# Substitutions at the VH/VL interface with an ABM domain-containing protein

## The target surface and the starting Fv

The binder covers a mixed patch of helix and strand on its target, where a greasy floor of aromatic and aliphatic side chains is ringed by charged ones. The target is an ABM domain-containing protein from Erwiniaceae, and the sequence shown may be one domain of it. The binder is an antibody Fv. Every structure and every verdict on binding below is computed; none comes from an experiment.

Target sequence: MLMVVVKMKVSSADYARFKPLLVDNAAASLMEEGCFCFDIGELQEASPGSHAFLLYEVYQDREAFERHLTSAHFLSFDRQTAAMLQHKAIAFYQQIGK

Starting binder, VH and VL: VH: EVQLQQSGPELVKPGASVKMSCKASGYTSTYDLIHWVKQKPGQGLEWIGYIMIGAGFLKYNEKFKGKATLTSDKSSSTAYMELSSLTSEDSAVYYCARYVGELYWGQGTLVTVSA VL: DIVMTQSPATLSVTPGDRVSLSCRASQSIGNKVHWYRQKSHESPRLLIKYTDELDSGIPSRFSGSGSGSDFTLSINSVEPEDVGVYYCQNLRYGQLTFGSGTKLEIK

Computed backbone of the complex, before any changes:
């Protein structure tokens, strides 16, 4: 299985708009065939004026993640939030245990 | 609005290598896949592969493994393609492209391999 | 990987003819097909999105249909400006997989 970790930061000005969009994208992503996990968390000890998020995603394989990247819900989320992001990082892991 | 700016034309000798660039401007995301496409004169479009800028997520069309090498630089939002061991069969226009609800093509990089 | 097969390779027609261009995917891709026309010495021009949605500015004589693995681009009444090579494109999995193209000629 393919594990994907995403970290994102937004300003406090964008927080109220960003958070519902992230929640909606996560819910829609879990409806995808081959998306097994899409957990979202908010960093509890973030700096004032900035909000950080962690996304933990698990897909059946690379094809399943490629399908996610072309989905309407992801494209909509990405387009709406791109200008809000102060930081975005992505890392890929091969699952070696549970 | 997304724009892709590709490097200028290249005239190269057989057996050499060439590295071309594709700079993304406007909207950029670590989830963006930059695709590379080959088109020989008078022929169809061949998909080479994709790379996610700033991440180790990439894929090659099996036909182009060993011929093309895809890399990127996150700080400049630039994708690169290097073609190795050039022959006349590598003479083509090479496009980079990005899909974000609509398709955005670079202007193409002409590579001419001449003895 | 998904292979897109187009037929015919070349289509020679008279202005006013109705034509249909075929595109078959090696596996089901739902409605995730775009169609392009490439005129000589130009970049491809998007005609039809997601099987049947005309792109802005495309004449209504163009239409698309199909689902799953079999797709068709139709031109109700061909005009001389429609000369070019038509490509179908798979969008499934974020791959820019193209068919081999159908060359439309006026005769």
């Amino acid at each position: 299985m393919l594990m994907v970790v995403v970290k994102m930061k937004v300003s406090s000005a964008d927080y109220a708009r960003f958070k519902p969009l992230l929640v909606d994208n996560a819910a829609a992503s879990l409806m995808e065939e081959g998306c097994f996990c899409f957990d979202i968390g908010e960093l509890q000890e973030a700096s004032p004026g900035s909000h950080a998020f962690l996304l933990y995603e698990v897909y059946q394989d690379r094809e399943a993640f490629e399908r996610h990247l072309t989905s309407a819900h992801f494209l909509s989320f990405d387009r709406q939030t791109a200008a809000m992001l102060q930081h975005k990082a992505i890392a890929f892991y091969q699952q070696i245990g549970k | 609005e997304v724009q892709l700016q590709q490097s200028g034309p290249e005239l190269v000798k057989p057996g050499a290598s060439v590295k071309m660039s594709c700079k993304a401007s406007g909207y950029t995301s670590t989830y963006d896949l930059i695709h590379w496409v080959k088109q020989k004169p008078g022929q169809g479009l061949e998909w080479i592969g994709y790379i996610m800028i700033g991440a180790g997520f990439l894929k090659y069309n099996e036909k182009f493994k060993g011929k093309a090498t895809l890399t990127s630089d996150k700080s400049s939002s630039t994708a690169y393609m290097e073609l190795s061991s050039l022959t006349s069969e590598d003479s083509a226009v090479y496009y980079c492209a990005r899909y974000v609800g609509e398709l955005y093509w670079g202007q193409g990089t002409l590579v001419t391999v001449s003895a | 990987d998904i292979v897109m097969t187009q037929s015919p390779a070349t289509l020679s027609v008279t202005p006013g003819d109705r034509v249909s261009l075929s595109c078959r995917a090696s596996q089901s891709i739902g409605n995730k097909v775009h169609w392009y026309r490439q005129k000589s010495h130009e970049s491809p021009r998007l005609l039809i999105k997601y099987t049947d949605e005309l792109d802005s500015g495309i004449p209504s004589r163009f239409s698309g249909s199909g689902s799953g693995s079999d797709f068709t681009l139709s031109i109700n009444s061909v005009e001389p400006e429609d000369v070019g090579v038509y490509y179908c494109q798979n969008l499934r999995y974020g791959q820019l997989t193209f068919g081999s193209g159908t060359k439309l000629e006026i005769k």

Numbering is sequential along each chain. On the target, Phe65, Leu69 and Phe74 from the helices and Val6, Ile90 and Phe92 from the strands supply the greasy floor. Arg62, Glu63, Glu66, Asp78 and Lys88 supply the charge. In the starting model, VH Tyr31 sits in the floor and hydrogen-bonds to target Glu57, VH Phe57 packs on Arg62, Phe65 and Phe92, and VH Lys59 forms a salt bridge with Glu66. VL contributes mainly Tyr93, against Glu63 and Arg67. Each step below is compared with the running best, which changes only when a step improves on it.

## VH Y27W + T30A

The Y27W + T30A variant should bind the target less tightly than the running best, which stays unchanged. Both positions are in CDR-H1. Tyr27 hydrogen-bonds to target Asp78, while Thr30 only grazes Lys88. The model settles neither new side chain. Losing two hydroxyl groups near charged residues may contribute, but the pair cannot be divided.

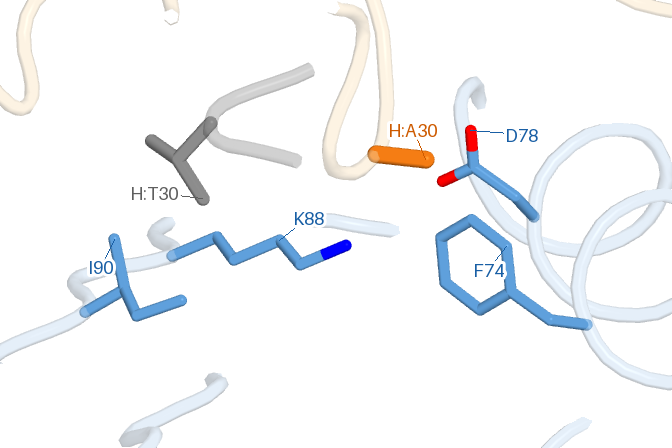
VH T30A near target Phe74, Asp78, Lys88 and Ile90, with the old side chain gray, the new one orange and target residues blue. In every panel, a dashed line is a polar contact in that particular model; the description keeps to bonds found in a majority of the models.

## VH T30N + V100H

VH T30N + V100H, applied to this binder, is predicted to yield a much looser binder, and it is not carried forward. Thr30 again starts with slight contact to Lys88. Val100, in CDR-H3, lies lightly against target Leu75 and Arg79. Neither replacement finds a reliable position. Placing a polar histidine beside Leu75 is one plausible cost.

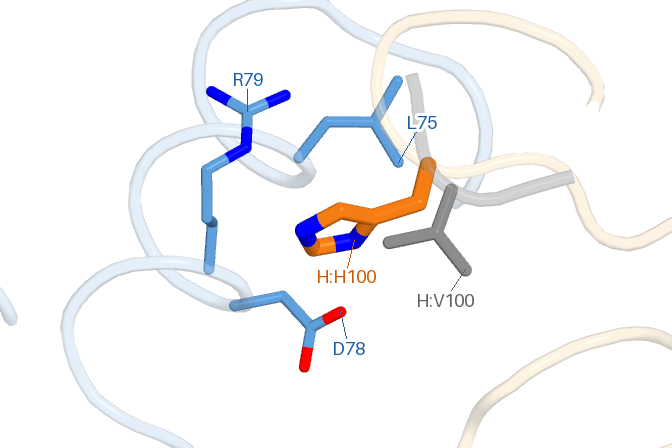
VH V100H near target Leu75, Asp78 and Arg79.

## VH L58D + VL Y93V

Predicted binding improves greatly after VH L58D + VL Y93V, and both substitutions enter the running best. In CDR-H2, residue 58 keeps its backbone hydrogen bond to target Arg62 whether it is Leu or Asp. In CDR-L3, Tyr93 packs on Glu63 and Arg67, whereas Val93 packs on Glu66 and Thr70. VH Thr30 also gains packing on Phe74, while VH Tyr50 loses its packing on Glu66. The smaller Val93 may let the chains settle differently, though the contacts do not assign the gain to either substitution.

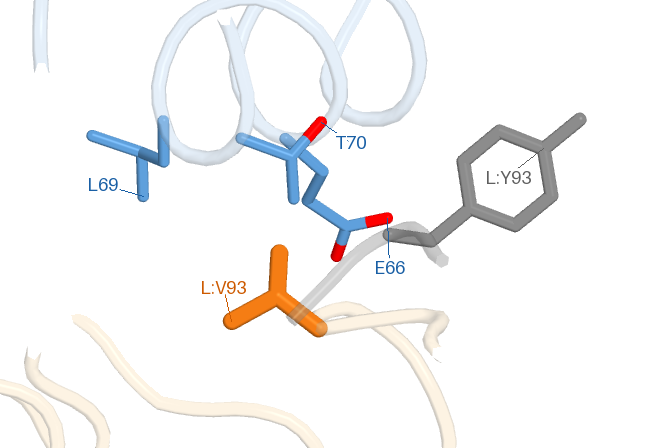
VL Y93V near target Glu66, Leu69 and Thr70.

## VH T30F + Y31I

The T30F + Y31I variant is predicted to lose much of its affinity, so the running best stands. In that design Thr30 packs on target Met8 and Phe74, hydrogen-bonds to Asp78 through side chain and backbone, and makes a backbone hydrogen bond to Lys88. Tyr31 packs on Val6, Phe65, Leu69, Phe74 and Ile90 and hydrogen-bonds to Glu57. Neither new side chain is placed with confidence. Both substitutions remove a hydroxyl that was hydrogen-bonding, a likely part of the loss.

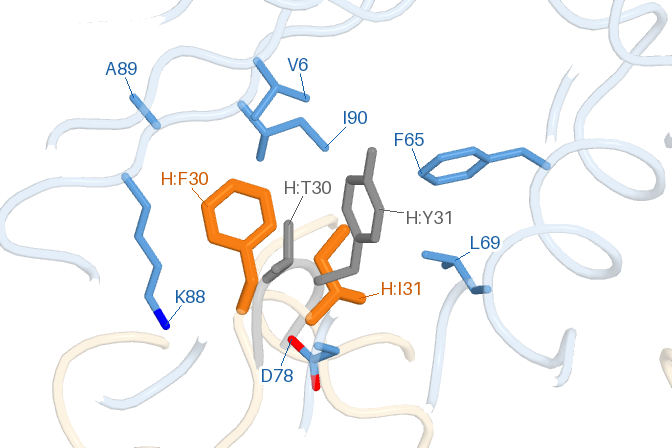
VH T30F + Y31I near target Val6, Phe65, Leu69, Asp78, Lys88, Ala89 and Ile90.

## VH Y31A + Y99I

Mutant Y31A + Y99I is classified, by prediction, as strongly affinity-reducing, and it is set aside. Ala31 retains only the packing on target Phe74 and gives up the rest of Tyr31's contacts. Ile99, in CDR-H3, loses the light touch that Tyr99 had on Leu69, Thr70 and Leu75. Nearby, Ser29 drops its backbone hydrogen bond to Lys88 and Tyr50 its hydrogen bond to Arg62, although Tyr50 regains packing on Glu66. Alanine is probably too small to fill the space of Tyr31.

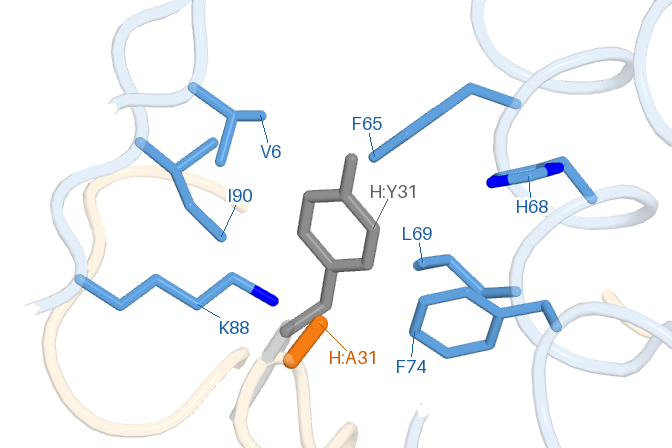
VH Y31A near target Val6, Phe65, His68, Leu69, Phe74, Lys88 and Ile90.

## VH S29D + D58Y

The S29D + D58Y variant probably binds far less strongly, and the running best is kept. Ser29 hydrogen-bonds to target Asp78 and, through its backbone, to Lys88. Asp29 keeps the backbone bond and packs on Lys88 but loses Asp78. Thr30 next door also loses its hydrogen bonds to Asp78 and its packing on Phe74. Tyr58 preserves the backbone bond to Arg62. Repulsion between Asp29 and Asp78, both negative, would fit these losses.

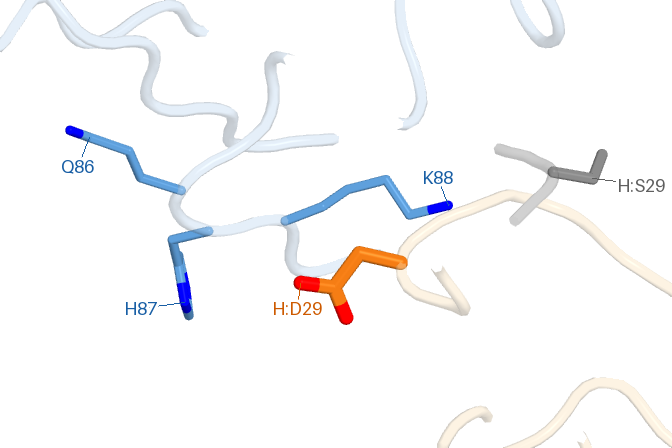
VH S29D near target Gln86, His87 and Lys88.

## VH Y50L + F57M

The Y50L + F57M variant should bind the target much less tightly than the running best, and it goes no further. Both residues are in CDR-H2. Tyr50 hydrogen-bonds to target Arg62 and Glu66, and Phe57 packs on Leu2, Arg62, Phe65 and Phe92. The model gives no dependable placement for Leu50 or Met57. Leucine's side chain cannot hydrogen-bond, which probably hurts beside two charged residues.

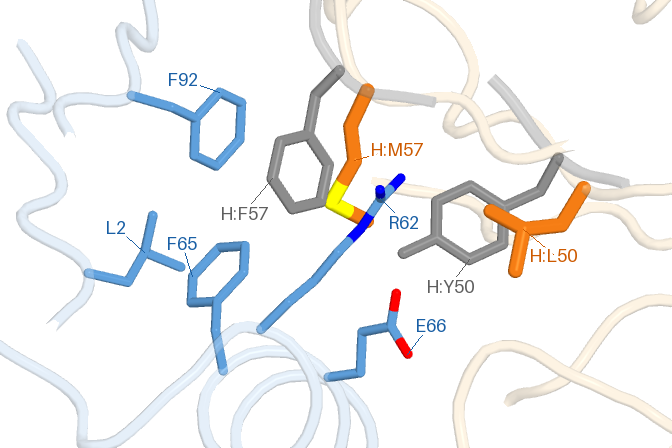
VH Y50L + F57M near target Leu2, Arg62, Phe65, Glu66 and Phe92.

## VH S29G + F57L

VH S29G + F57L, applied to this binder, is predicted to yield a tighter binder, and both substitutions join the running best. Gly29 gives up the side-chain hydrogen bond to target Asp78 but keeps the backbone one to Lys88. Leu57 still packs on Arg62, Phe65 and Phe92, losing only Leu2. Elsewhere, VH Asp32 gains a salt bridge with Lys88 and VH Ala55 packs on Ile90, while VL Val93 leaves Glu66. The new opposite-charge pairing may help, but which substitution brings it about is unresolved.

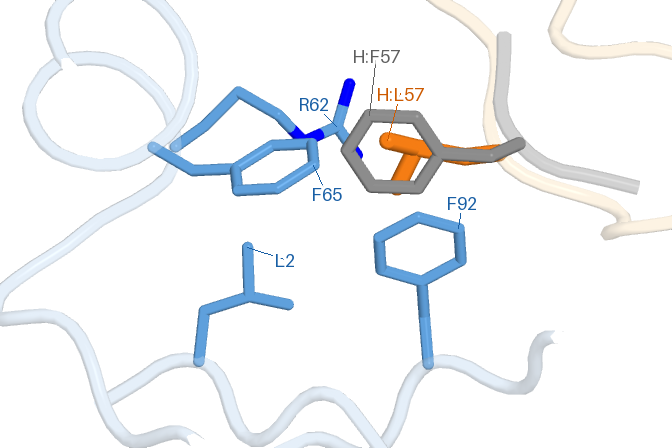
VH F57L near target Leu2, Arg62, Phe65 and Phe92.

## VH G29S + T30P

Predicted binding deteriorates badly after G29S + T30P, and the running best keeps Gly29 and Thr30. Ser29 recovers the hydrogen bond to target Asp78 but loses the backbone bond to Lys88. Pro30 packs on Lys88 alone, without Thr30's hydrogen bonds or its contacts with Met8 and Phe74. The Asp32 salt bridge also disappears, as does Tyr99's hydrogen bond to the backbone of Leu69. Small packing gains by Leu33, Met52 and VL Val93 do not compensate. Proline has no hydroxyl to replace threonine's, a probable handicap.

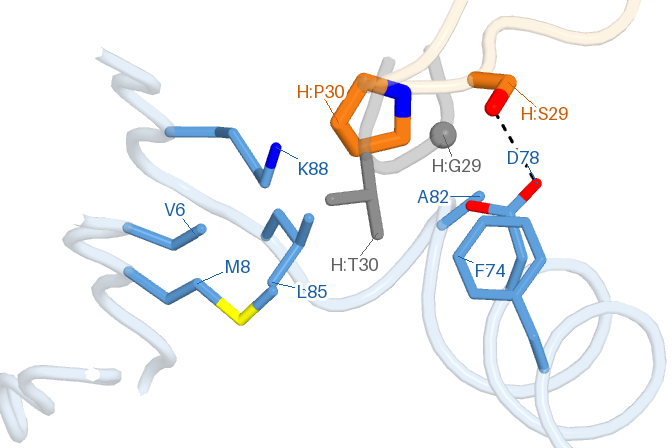
VH G29S + T30P near target Val6, Met8, Phe74, Asp78, Ala82, Leu85 and Lys88.

## VH Y27P + D58L

The Y27P + D58L variant is predicted to keep its affinity, about level with the running best, which is retained. Residue 27 packs on target Ala82 as Tyr or Pro, and residue 58 makes the same backbone hydrogen bond to Arg62 as Asp or Leu. The unchanged contacts suggest that neither original side chain is essential here, though two opposing effects could also cancel.

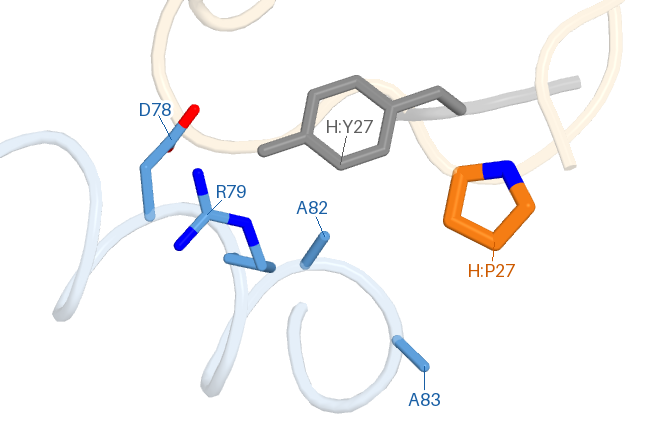
VH Y27P near target Asp78, Arg79, Ala82 and Ala83.

## VH Y50K + VL R92Q

Mutant VH Y50K + VL R92Q is classified, again by prediction, as strongly affinity-reducing, and neither substitution is adopted. Tyr50 hydrogen-bonds to target Arg62 and Glu66, while VL Arg92, in CDR-L3, has no lasting contact in this model. Both replacements are left without a clear position. Lys50 could attract Glu66 but would also repel Arg62, a possible reason for the loss.

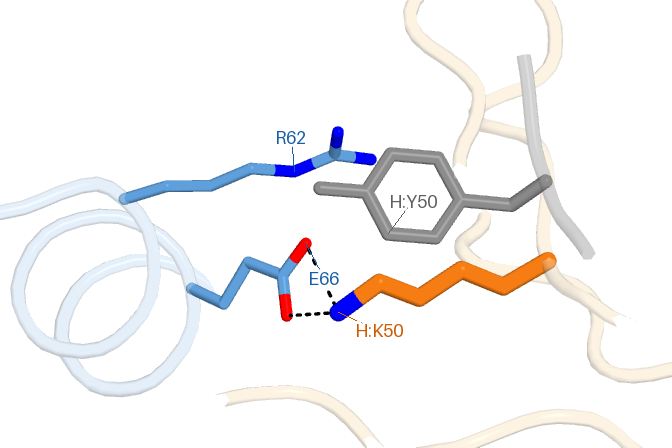
VH Y50K near target Arg62 and Glu66.

## VH Y27E + T30S

The Y27E + T30S variant probably binds far less strongly, and the running best is unchanged. Glu27 keeps packing on target Ala82 and adds Ala83, including a hydrogen bond to its backbone. Ser30 holds Asp78 and Phe74 but loses Met8 and the backbone bond to Lys88. The Asp32 salt bridge with Lys88 goes too, as does Ala55's packing on Ile90. Serine lacks threonine's methyl group, which would fit the lost Met8 contact, but so large a drop is not fully explained.

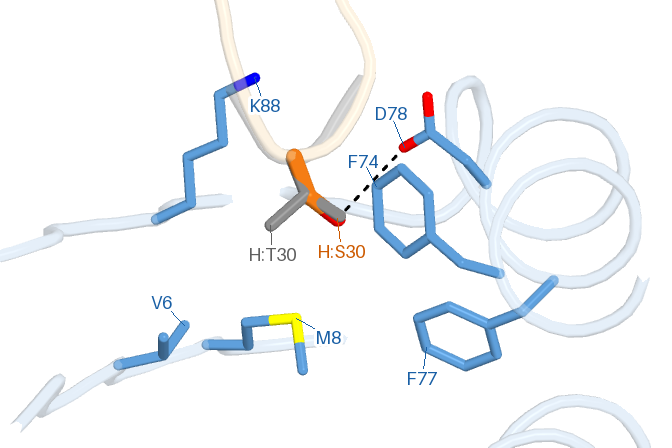
VH T30S near target Val6, Met8, Phe74, Phe77, Asp78 and Lys88.

## VH T30P + Y31W

The T30P + Y31W variant should bind the target much less tightly than the running best, and it is dropped. Trp31 keeps Tyr31's packing on target Phe65, Leu69, Phe74 and Ile90 and adds Val6. Pro30 touches only Leu85 and Lys88, and Thr30's hydrogen bonds are gone. So are the Asp32 salt bridge and Tyr50's hydrogen bond to Arg62. Because Trp31 stays well packed, Pro30 is the likelier culprit, though not a proven one.

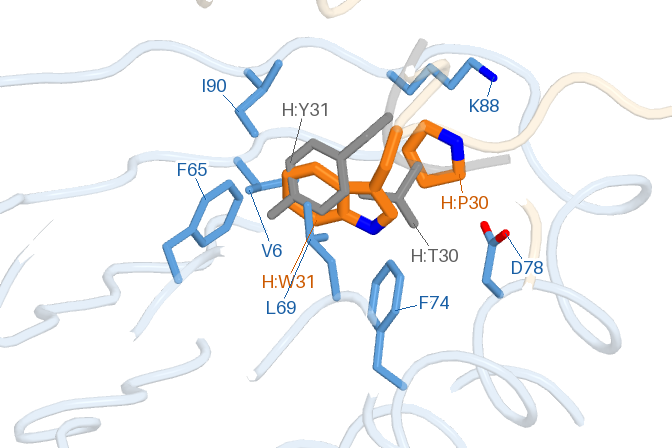
VH T30P + Y31W near target Val6, Phe65, Leu69, Phe74, Asp78, Lys88 and Ile90.

## VH Y27P + L33M

VH Y27P + L33M, applied to this binder, is predicted to yield a tighter binder, and both substitutions enter the running best. Pro27 has no lasting contact, whereas Met33, also in CDR-H1, packs on target Leu69, which Leu33 only grazed. Tyr31 adds Phe92, and Tyr50 and VL Val93 now pack on Glu66, though Val93 leaves Leu69. Y27P was roughly neutral beside D58L, so the longer Met33 may supply the gain, but no variant tests it alone.

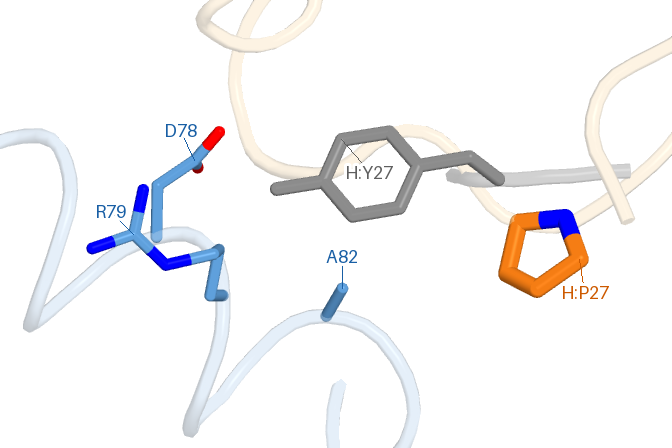
VH Y27P near target Asp78, Arg79 and Ala82.

## VH T28I + D58G

Predicted binding deteriorates severely after T28I + D58G, and the running best remains. Thr28, in CDR-H1, makes slight contact with target Asp78 and Lys88; Asp58 makes its backbone hydrogen bond to Arg62. Neither replacement is positioned reliably. Greasy isoleucine may suit that charged pair poorly, but the contacts do not show which substitution does the damage.

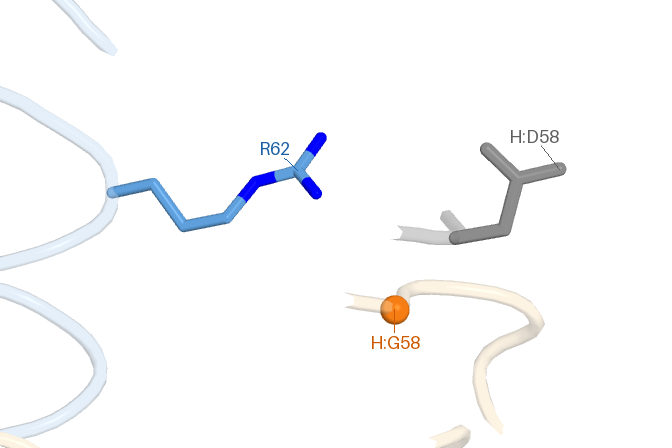
VH D58G near target Arg62.

## VH T30P + VL G94S

The VH T30P + VL G94S variant is predicted to lose much of its affinity, and it is not kept. Thr30 again gives up its packing on target Met8 and Phe74 and its hydrogen bonds to Asp78 and Lys88, with no settled contact in return. VL Gly94, in CDR-L3, had only brushed Glu66. The loss of threonine's polar group is again a reasonable suspect, with a different partner this time.

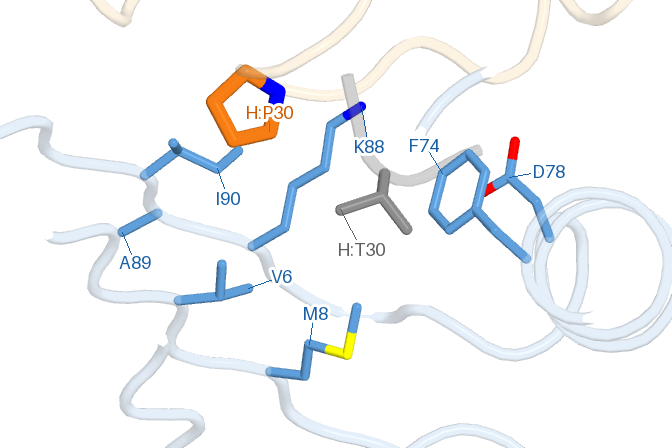
VH T30P near target Val6, Met8, Phe74, Asp78, Lys88, Ala89 and Ile90.

## The final design

The overall best is the design reached with VH Y27P + L33M. It carries VH Y27P, S29G, L33M, F57L and L58D with VL Y93V, and is predicted to bind far more strongly than the starting Fv.

Final binder, VH and VL: VH: EVQLQQSGPELVKPGASVKMSCKASGPTGTYDMIHWVKQKPGQGLEWIGYIMIGAGLDKYNEKFKGKATLTSDKSSSTAYMELSSLTSEDSAVYYCARYVGELYWGQGTLVTVSA VL: DIVMTQSPATLSVTPGDRVSLSCRASQSIGNKVHWYRQKSHESPRLLIKYTDELDSGIPSRFSGSGSGSDFTLSINSVEPEDVGVYYCQNLRVGQLTFGSGTKLEIK

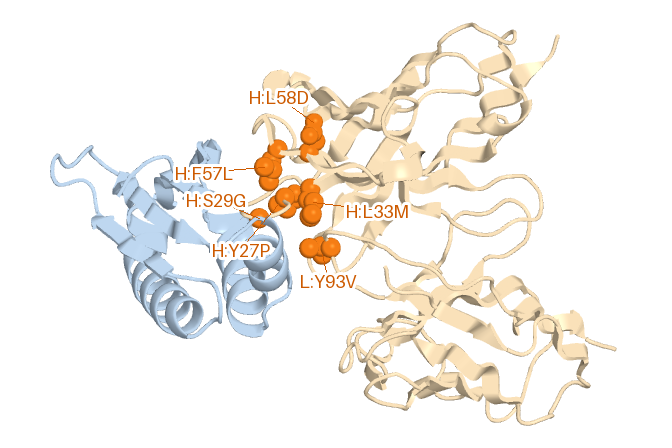
The whole final complex, with the target pale blue, the binder pale orange and the side chains that differ from the start as orange spheres.

## What this target wants from a binder

The predictions favor a CDR-H1 that combines a large aromatic with small, polar neighbors. VH Tyr31 fills the greasy floor formed by target Phe65, Leu69, Phe74, Ile90 and Phe92; Ile and Ala there appear only in losing pairs, and Trp packs well but was tried only beside Pro30. Thr30 suits the edge between Met8, Phe74, Asp78 and Lys88. Ala, Asn, Phe, Pro and Ser all accompany losses there, always with a partner, so threonine is the safest choice. Gly29 is favored and Asp29 looks risky near Asp78, while Asp32 can pair with Lys88.

In CDR-H2, Tyr50 serves Arg62 and Glu66 through hydrogen bonds, and the pairs containing Leu or Lys there fare badly. Lys59 offers Glu66 an opposite charge. Position 57 accepts Leu for packing on Arg62 and Phe92. Position 58 works mainly through its backbone: Asp and Leu look similar, while Tyr and Gly occur only in losing pairs. Met33 and Tyr99 both meet Leu69. On VL, a compact Val93 against Glu66 and Thr70 is favored, and Arg92 can pair with Glu63 in the final model.

What to avoid, on these predictions, is proline at VH 30, a shrunken side chain at VH 31, and loss of the hydrogen-bonding side chain at VH 50. Position 27 is more forgiving, at least of proline. Since every step changed two residues, these remain leanings for single positions, not isolated effects.